Side-chain swaps in a minibinder against an Agaribacter Hsp90 activator homologue

The target is the Activator of Hsp90 ATPase homologue 1/2-like C-terminal domain-containing protein from Agaribacter, possibly a single domain of it.

Target sequence: MYKFTLRGNLNAPISEVYKAFSDPERIAKWWAPGKLSVCRYVGEVAEGEQFRLVMQSDDGFQQSVEGMYNTVETNKRVSFTWRWEDTHEMTKVSVSFEPQKNQNTKFELSQNGFKYHNDMLQQQYAWLDCLEKLSSFLPNPSMTLSA

Starting binder: EVEIPLSVLFELFKAFRDYLKKNGLKYRDLNKKDKKELRKLLRDLLKEHGIDDSEDQELIVDFVFDFMKAAFFGDDDHEGYIPSFFRRFFDRLQ

Predicted complex (target, then binder):
């Protein structure tokens, strides 16, 4: 099973960063990589609740993700399962947040359970694309990653 | 551990892709000389962005190589469940 971890810093207070992961209106702005957009999000961000995310391309082609929230702790962590529709591969995403000086937020996003290395790397790149969108919607649109 | 702006990281991905296109190469076609030239190109870009430490540069360049290797080998391996159409929407790889 393959796993990746992305660690970074967002120039925004922890409440804003957490809301980006916990408010469906915010999620719909950034949980699609590149030129894809979120056209539909269904589900409450709460422990035990299921969600469905529909992404759409410019030409109207759609692809969906289904998941369930495992952990939802305000300003601390969110975790959920992630399964592309019509596939059997289920992975788990875990995100944690830590406040930093100067109204910055350190985050750690990990995803595990990939059967194929290629799936892990494509998903990791997709999250990097999404994170760039997230940073562009925050008051100070800059982000750093830790390598 | 080194910090890098995400925008700079994406510039490195773009430079890698542009190098492949300019030279008519796929990742699997990179020889030792090509990799050496490409590493120098990426390190020079990092220097332009104020990342001067050679150990930091090596860590970041290694990350970029690992990422780009997988981004291109994934198609060739024909393994995985993630819908392959998402790759055409990764702006910096197109």
């Amino acid at each position: 099973m393959y796993k990746f971890t992305l660690r970074g810093n967002l120039n925004a207070p922890i409440s804003e960063v957490y809301k980006a992961f916990s408010d469906p209106e915010r999620i719909a702005k950034w949980w699609a990589p590149g030129k894809l957009s979120v056209c539909r999000y269904v589900g409450e961000v709460a422990e035990g609740e299921q969600f469905r995310l529909v992404m759409q391309s410019d030409d109207g082609f759609q692809q969906s993700v289904e998941g369930m929230y495992n952990t939802v702790e305000t300003n601390k962590r969110v975790s959920f399962t992630w399964r592309w529709e019509d596939t059997h591969e289920m992975t788990k995403v875990s995100v944690s947040f830590e406040p930093q000086k100067n109204q910055n937020t350190k985050f750690e996003l990990s995803q595990n359970g990939f059967k194929y290395h290629n799936d892990m790397l494509q998903q990791q790149y997709a999250w990097l694309d999404c994170l760039e969108k997230l940073s562009s919607f925050l008051p100070n649109p800059s982000m750093t990653l830790s390598a | 551990e080194v910090e890098i702006p995400l925008s700079v990281l994406f510039e490195l991905f773009k430079a890698f892709r542009d190098y492949l296109k300019k030279n008519g190469l796929k990742y699997r076609d990179l020889n030792k000389k090509d990799k050496k030239e490409l590493r120098k190109l990426l390190r020079d870009l990092l220097k332009e962005h104020g990342i001067d430490d050679s150990e930091d540069q090596e860590l970041i360049v290694d990350f970029v190589f690992d990422f780009m290797k997988a981004a291109f080998f994934g198609d060739d391996d024909h393994e995985g469940y993630i819908p392959s159409f998402f790759r055409r929407f990764f702006d910096r790889l197109q």

All structures and binding outcomes here are computed predictions, not measurements.

1. The first variant made three swaps in the starting binder: Ile4Lys, Phe63Tyr and Phe89Met. Ile4 had paired its backbone with target Leu145, Phe63 had grazed target Gln124, and Phe89 had rested on target Leu36 and Ser57. With these swaps in, the binder was predicted to be far weaker. It could not be placed reliably on the target, so there were no new contacts to explain the loss. The starting design remained the incumbent, the best so far.

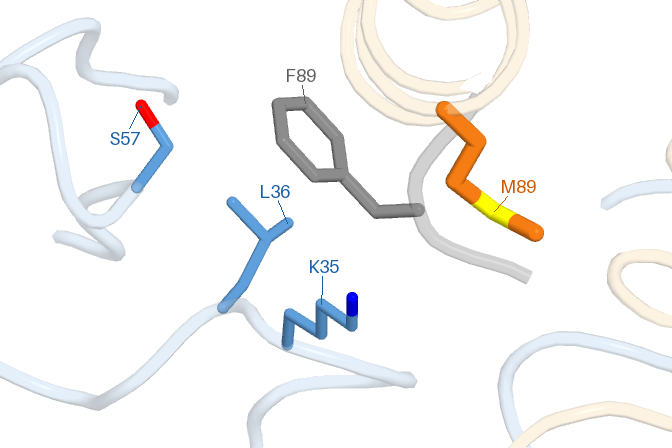
Phe89Met near target Lys35, Leu36 and Ser57, with the old side chain gray, the new one orange and the target's residues blue. Dashes in these pictures mark polar contacts in a single prediction; the text goes by what most predictions agree on, which may be fewer bonds.

2. Val2Pro, Phe10Met and Phe85Ile came next. Val2 had a backbone hydrogen bond to target Ala147, Phe10 lay against target Tyr125, Leu128 and Glu132, and Phe85 met target Leu36, Phe61 and Gln63. The prediction pointed to an affinity gain. Pro2 kept the bond and nestled against Ala147, while Met10 touched target Asp129 and Glu132. Ile85 retained the old partners, added target Met55, Gln56, Ser57 and Trp84, and made a backbone hydrogen bond to Gln63. A compact, branched side chain may settle deeper here than a ring, though no swap was tested alone. All three entered the incumbent.

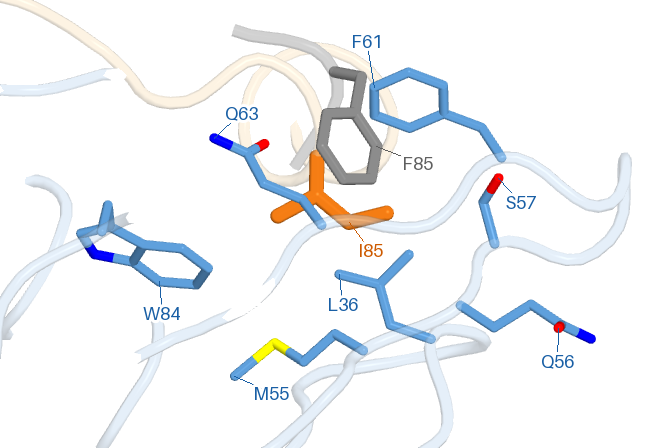
Phe85Ile among target Leu36, Met55, Gln56, Ser57, Phe61, Gln63 and Trp84, with the old binder laid onto the new pose.

3. This variant combined Leu6Phe, Asp66Asn and Phe89Leu. In the binder's first helix, Leu6 sat among target Leu128, Leu131, Glu132 and Met143. Asp66 skimmed target Leu121, and Phe89, in the last helix, now spanned target Pro33, Gly34, Leu36, Tyr125 and Asp129. Computed binding fell sharply. Phe6 traded Leu128 and Leu131 for target Leu145, Leu89 reached only target Pro33, Tyr125 and Ala126, and Asn66 stayed peripheral. Either hydrophobic swap could have spoiled a close fit, and the incumbent stood.

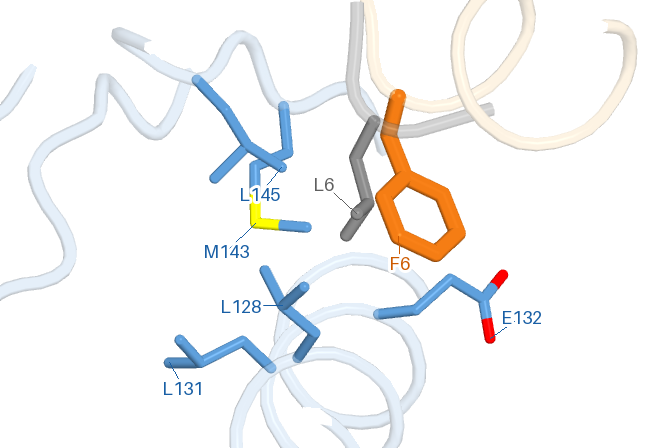
Leu6Phe beside target Leu128, Leu131, Glu132, Met143 and Leu145.

4. Phe63Tyr and Phe67Tyr each added a hydroxyl to the binder's third helix. Phe63 had been just within reach of target Gln124, while Phe67 leaned on target Leu121, Gln124 and Tyr125. The binder ended up much weaker in the model. Tyr63 hydrogen-bonded to Gln124, and Tyr67 to the backbone of Leu121 and Tyr125, but binder Pro83 and Phe86 lost target Trp84. The new bonds may not have repaid the cost of burying polar groups, and neither swap was kept.

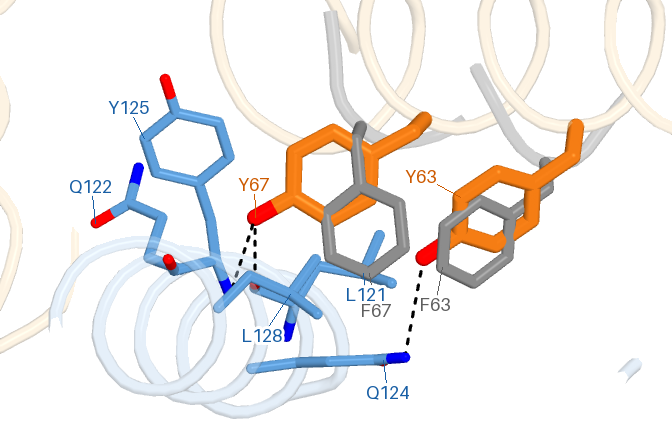
Phe67Tyr and Phe63Tyr with target Leu121, Gln122, Gln124, Tyr125 and Leu128.

5. Leu6Phe returned, paired with Arg92Met. Leu6 occupied its pocket by target Leu128, Leu131 and Met143, and Arg92 formed a salt bridge with target Asp58. The pair registered as a likely loss of predicted affinity. Phe6 again gave up Leu131 and gained target Leu145, and binder Met10 again lost target Asp129 and Glu132, suggesting that the ring displaced the first helix. Uncharged Met92 could not sustain the salt bridge, which may also have mattered. Both swaps were dropped.

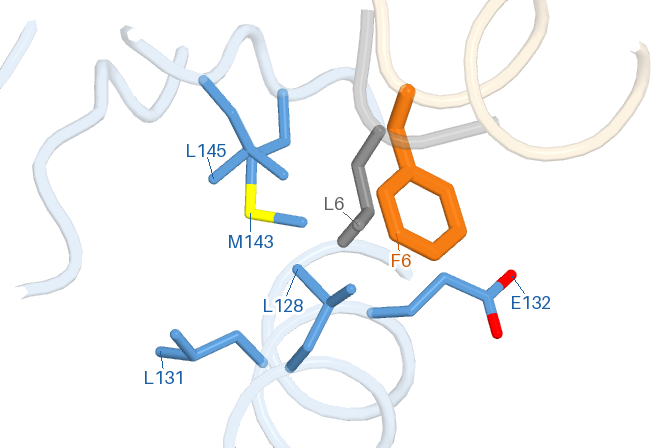
Leu6Phe with target Leu128, Leu131, Glu132, Met143 and Leu145.

6. Phe89Val was tested alone, replacing the binder ring that stretched from target Pro33, Gly34 and Leu36 across to Tyr125 and Asp129. Modelled binding decreased. Val89 touched only Leu36, and binder Leu93 lost target Tyr125. Valine is hydrophobic but was probably too short to bridge the target's loop and helix, so Phe89 stayed.

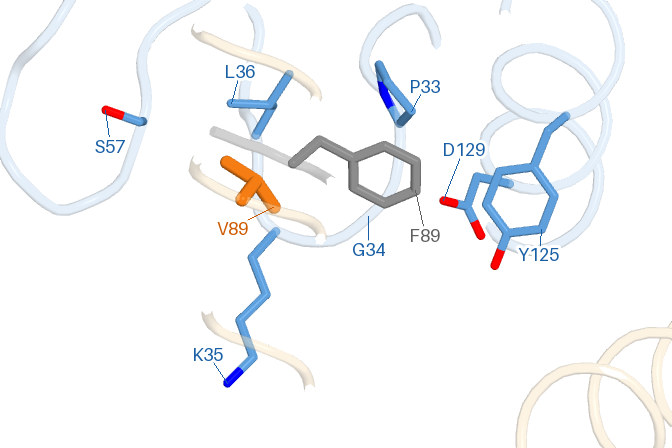
Phe89Val amid target Pro33, Gly34, Lys35, Leu36, Ser57, Tyr125 and Asp129.

7. Ser7Ile accompanied Phe89Ala. Binder Ser7 had only brushed target Glu132, whereas Phe89 filled the space between the target's Pro33 loop and Tyr125. These swaps left a far weaker predicted binder. Ile7 remained marginal, and Ala89 held only target Leu36. Given the valine result, the vacated ring space was the likelier cause, although Ser7Ile could have contributed. Neither was carried forward.

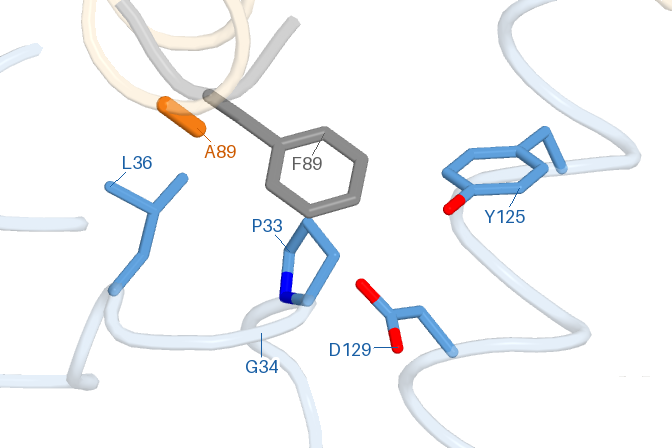
Phe89Ala facing target Pro33, Gly34, Leu36, Tyr125 and Asp129.

8. Leu6Val shortened the binder side chain lodged among target Leu128, Leu131, Glu132 and Met143. The model signalled a drop in affinity, and the swap was discarded. Val6 preserved the backbone hydrogen bond to Met143 and touched target Leu145, but reached neither Leu128 nor Leu131. Since the larger phenylalanine had also missed Leu131, the pocket seemed to want leucine's particular length and shape.

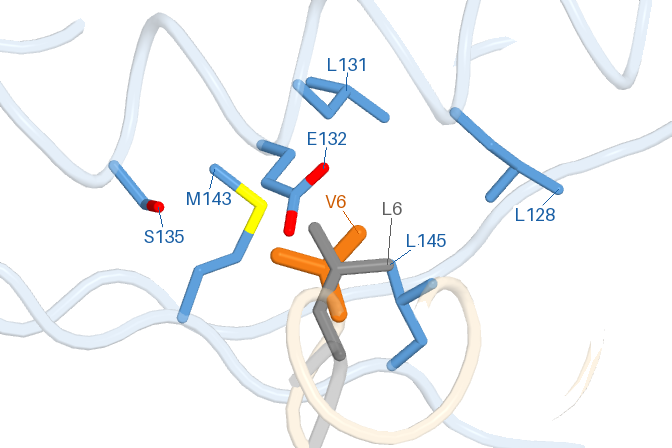
Leu6Val near target Leu128, Leu131, Glu132, Ser135, Met143 and Leu145.

9. Glu1Val changed the binder's first residue, which hovered near target Arg7, Ser146 and Ala147. Predicted binding was essentially unchanged. Val1 made only glancing contact with Ser146 and Ala147, so this loosely held end apparently gained little from either side chain. The incumbent kept Glu1.

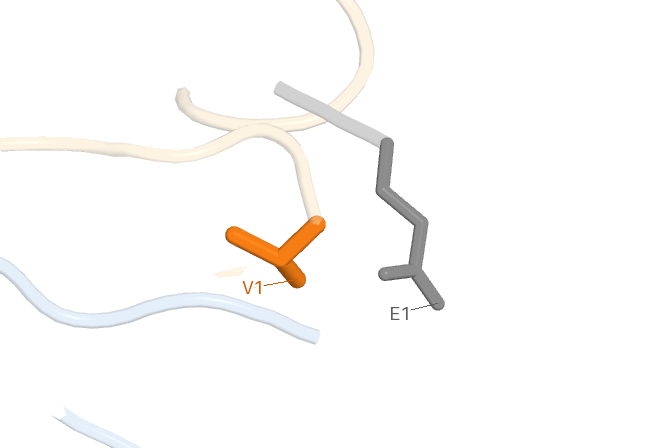
Glu1Val, with the old binder laid onto the new pose and no target residue close enough to draw.

10. Leu93Phe enlarged a residue near the binder's other end that rested against target Tyr125. With this swap in, the model bound much like the incumbent. Phe93 touched the same tyrosine and found no further partner. Either hydrophobic side chain seemed adequate at this edge, and Leu93 was retained.

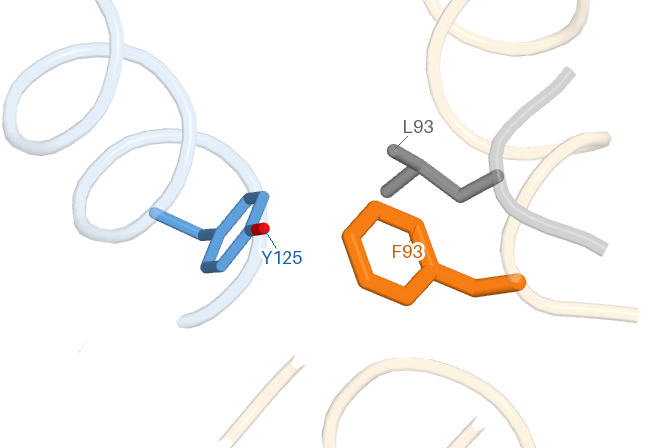
Leu93Phe next to target Tyr125.

11. Ile4Pro altered the binder's short strand, where Ile4 shared a backbone hydrogen bond with target Leu145. The forecast was a large affinity loss, and the swap was rejected. Pro4 still made that bond, and although binder Phe90 lost target Gln122, other contacts appeared, so the contacts did not explain the result. Proline's constrained backbone and missing amide hydrogen may suit this strand poorly.

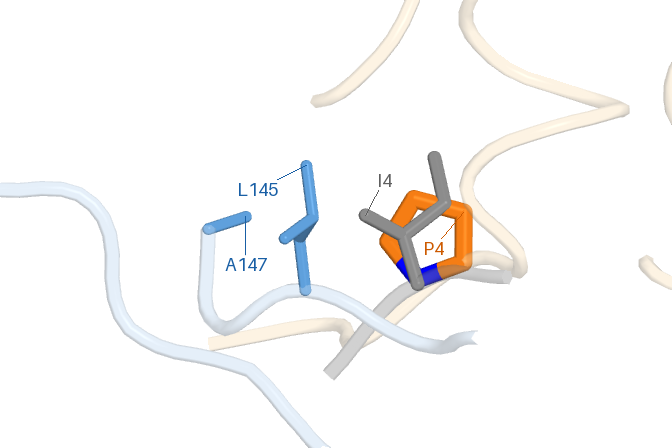
Ile4Pro alongside target Leu145 and Ala147.

12. Phe13Met was combined with Arg88His. Binder Phe13 lay on target Tyr125 and Leu128, while Arg88 met target Ser57 and Phe61 and formed a salt bridge with Asp59. Computed binding showed no real change. Met13 and His88 preserved those contacts except for the salt bridge. Unless the swaps offset each other, neither the ring at 13 nor that bridge was essential. The incumbent stayed as it was.

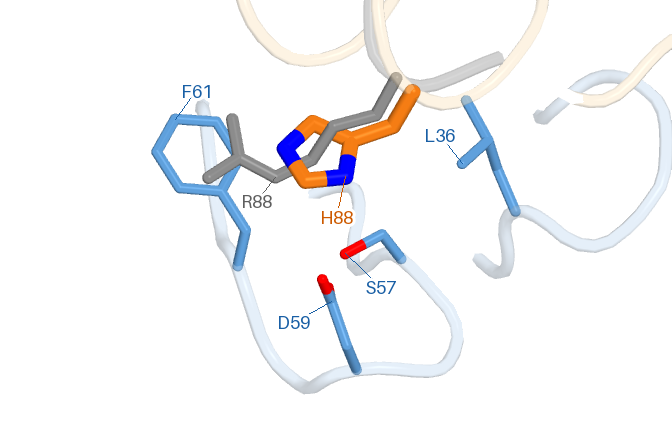
Arg88His with target Leu36, Ser57, Asp59 and Phe61.

13. Phe86Leu trimmed a ring in the binder's last helix that touched target Pro33, Trp84, Gln123 and Ala126. The swap yielded a stronger predicted binder and joined the incumbent. Leu86 contacted only Trp84, so added contacts could not account for the gain. Perhaps the ring had been crowded, and leucine covered the tryptophan with less strain.

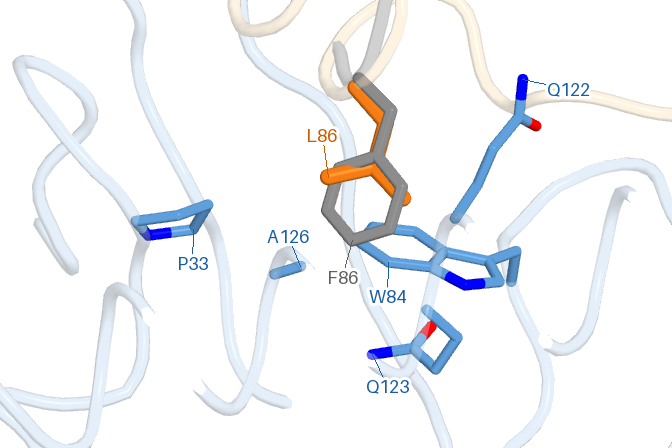
Phe86Leu among target Pro33, Trp84, Gln122, Gln123 and Ala126.

14. Ile4Phe came with His78Glu. Ile4 supplied the strand pairing with target Leu145, and His78, in a binder loop, lay against target Asn118. The calculation indicated lower affinity. Phe4 kept the pairing and added side-chain contact with Leu145, while Glu78 largely withdrew from Asn118. A negative charge near target Asp119 may have been unwelcome, or the ring may have suited the strand less well. Neither swap survived.

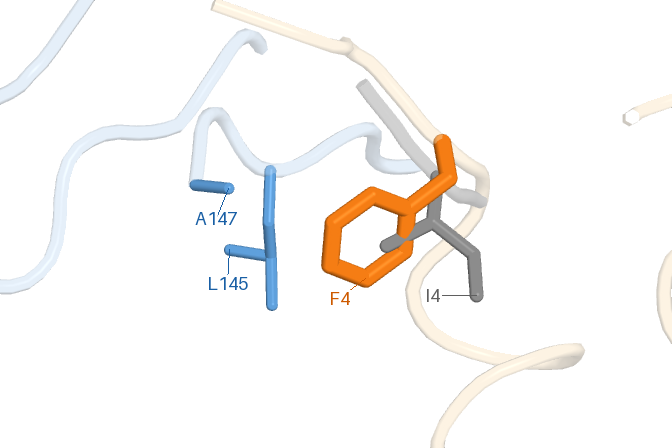
Ile4Phe beside target Leu145 and Ala147.

15. Glu1Ile and Leu9Phe were tried together. Binder Glu1 now touched target Ala147, and Leu9, in the first helix, touched target Leu128. Predicted binding went down, leaving the incumbent in place. Ile1 held on to Ala147, but Phe9 abandoned Leu128 for target Leu145. Because valine had been tolerated at position 1, the bulkier ring at 9 was the more plausible cause, though it was not isolated.

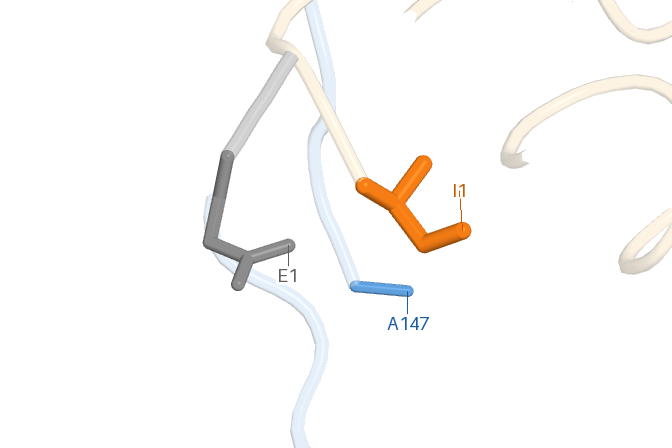
Glu1Ile near target Ala147, with the old binder laid onto the new pose.

16. Ile85Ser and Phe89Gln put polar groups on the binder's last helix. Ile85 had filled the hollow around target Leu36, Met55, Phe61 and Trp84, and Phe89 had reached from target Pro33 to Tyr125. The binder came out weaker in the prediction. Ser85 touched Phe61 and hydrogen-bonded to target Gln63, while Gln89 touched Leu36 and bonded to the backbone of target Lys35. These bonds probably could not replace the lost hydrophobic burial, and both swaps were set aside.

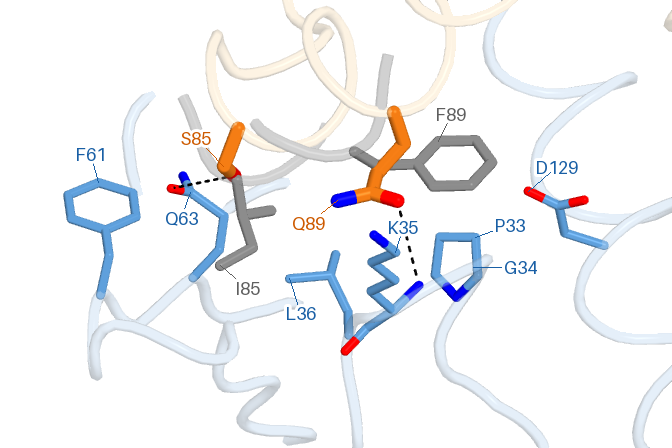
Ile85Ser and Phe89Gln with target Pro33, Gly34, Lys35, Leu36, Phe61, Gln63 and Asp129.

17. Phe67Ile and Ala71Val changed neighbouring turns of the binder's third helix. Phe67 pressed on target Leu121, Gln124 and Tyr125, while Ala71 scarcely reached target Gln122. The model pointed to higher affinity. Ile67 kept the ring's partners, Val71 and binder Met68 gained Tyr125, and binder Phe63 settled onto target Gln124 and Leu128. Redistributing nonpolar bulk may have seated the helices more closely, though the credit could not be divided. Both swaps entered the incumbent.

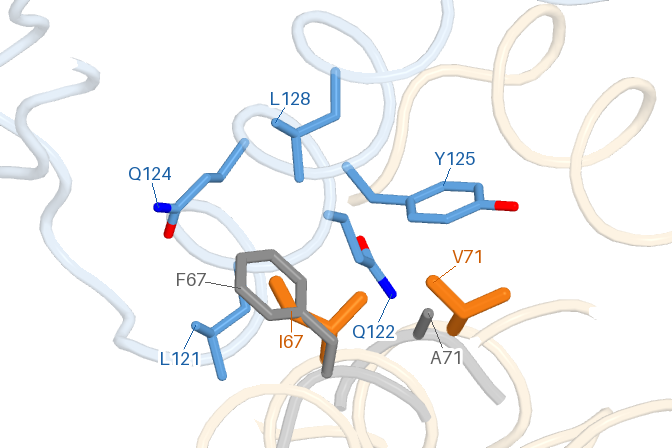
Phe67Ile and Ala71Val against target Leu121, Gln122, Gln124, Tyr125 and Leu128.

That incumbent was the best design overall, carrying Val2Pro, Phe10Met, Phe67Ile, Ala71Val, Phe85Ile and Phe86Leu. It was predicted to bind far better than the start, with a confidently modelled interface.

Final binder: EPEIPLSVLMELFKAFRDYLKKNGLKYRDLNKKDKKELRKLLRDLLKEHGIDDSEDQELIVDFVFDIMKAVFFGDDDHEGYIPSILRRFFDRLQ

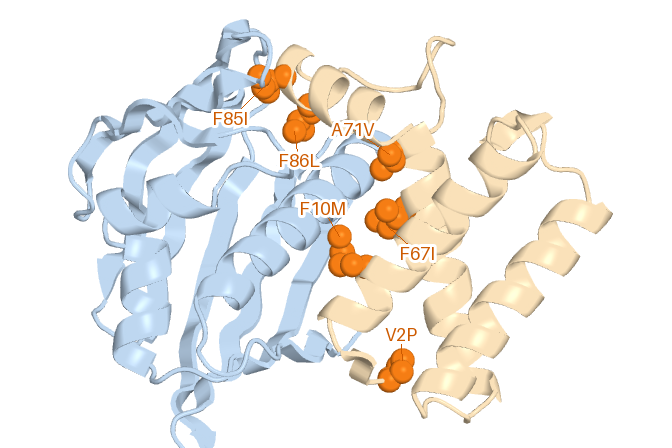
The whole final complex, with the target pale blue, the binder pale orange and the side chains that differ from the start as orange spheres.

The predictions favored a mostly hydrophobic interface with closely matched side-chain sizes. On the binder's last helix, they favored Ile85 in the hollow by target Met55, Phe61 and Trp84, leucine over phenylalanine at 86, and a full phenylalanine ring at 89 between target Leu36 and Tyr125. Along the target helix bearing Leu121, Tyr125 and Leu128, the preferred design presented nonpolar Leu9, Met10, Phe63, Ile67 and Val71, though these were only tested in combinations. Near the binder's start, the predictions favored Leu6 against target Leu131 and Met143, with Pro2, Ile4 and Leu6 pairing their backbones with the target's tail.

Binder positions 1, 13, 88 and 93 appeared more forgiving. The predictions argued against shrinking Phe89, resizing Leu6, putting proline at 4, or trading hydrophobic fit for polar groups at 63, 67, 85 and 89, even when those groups made new hydrogen bonds.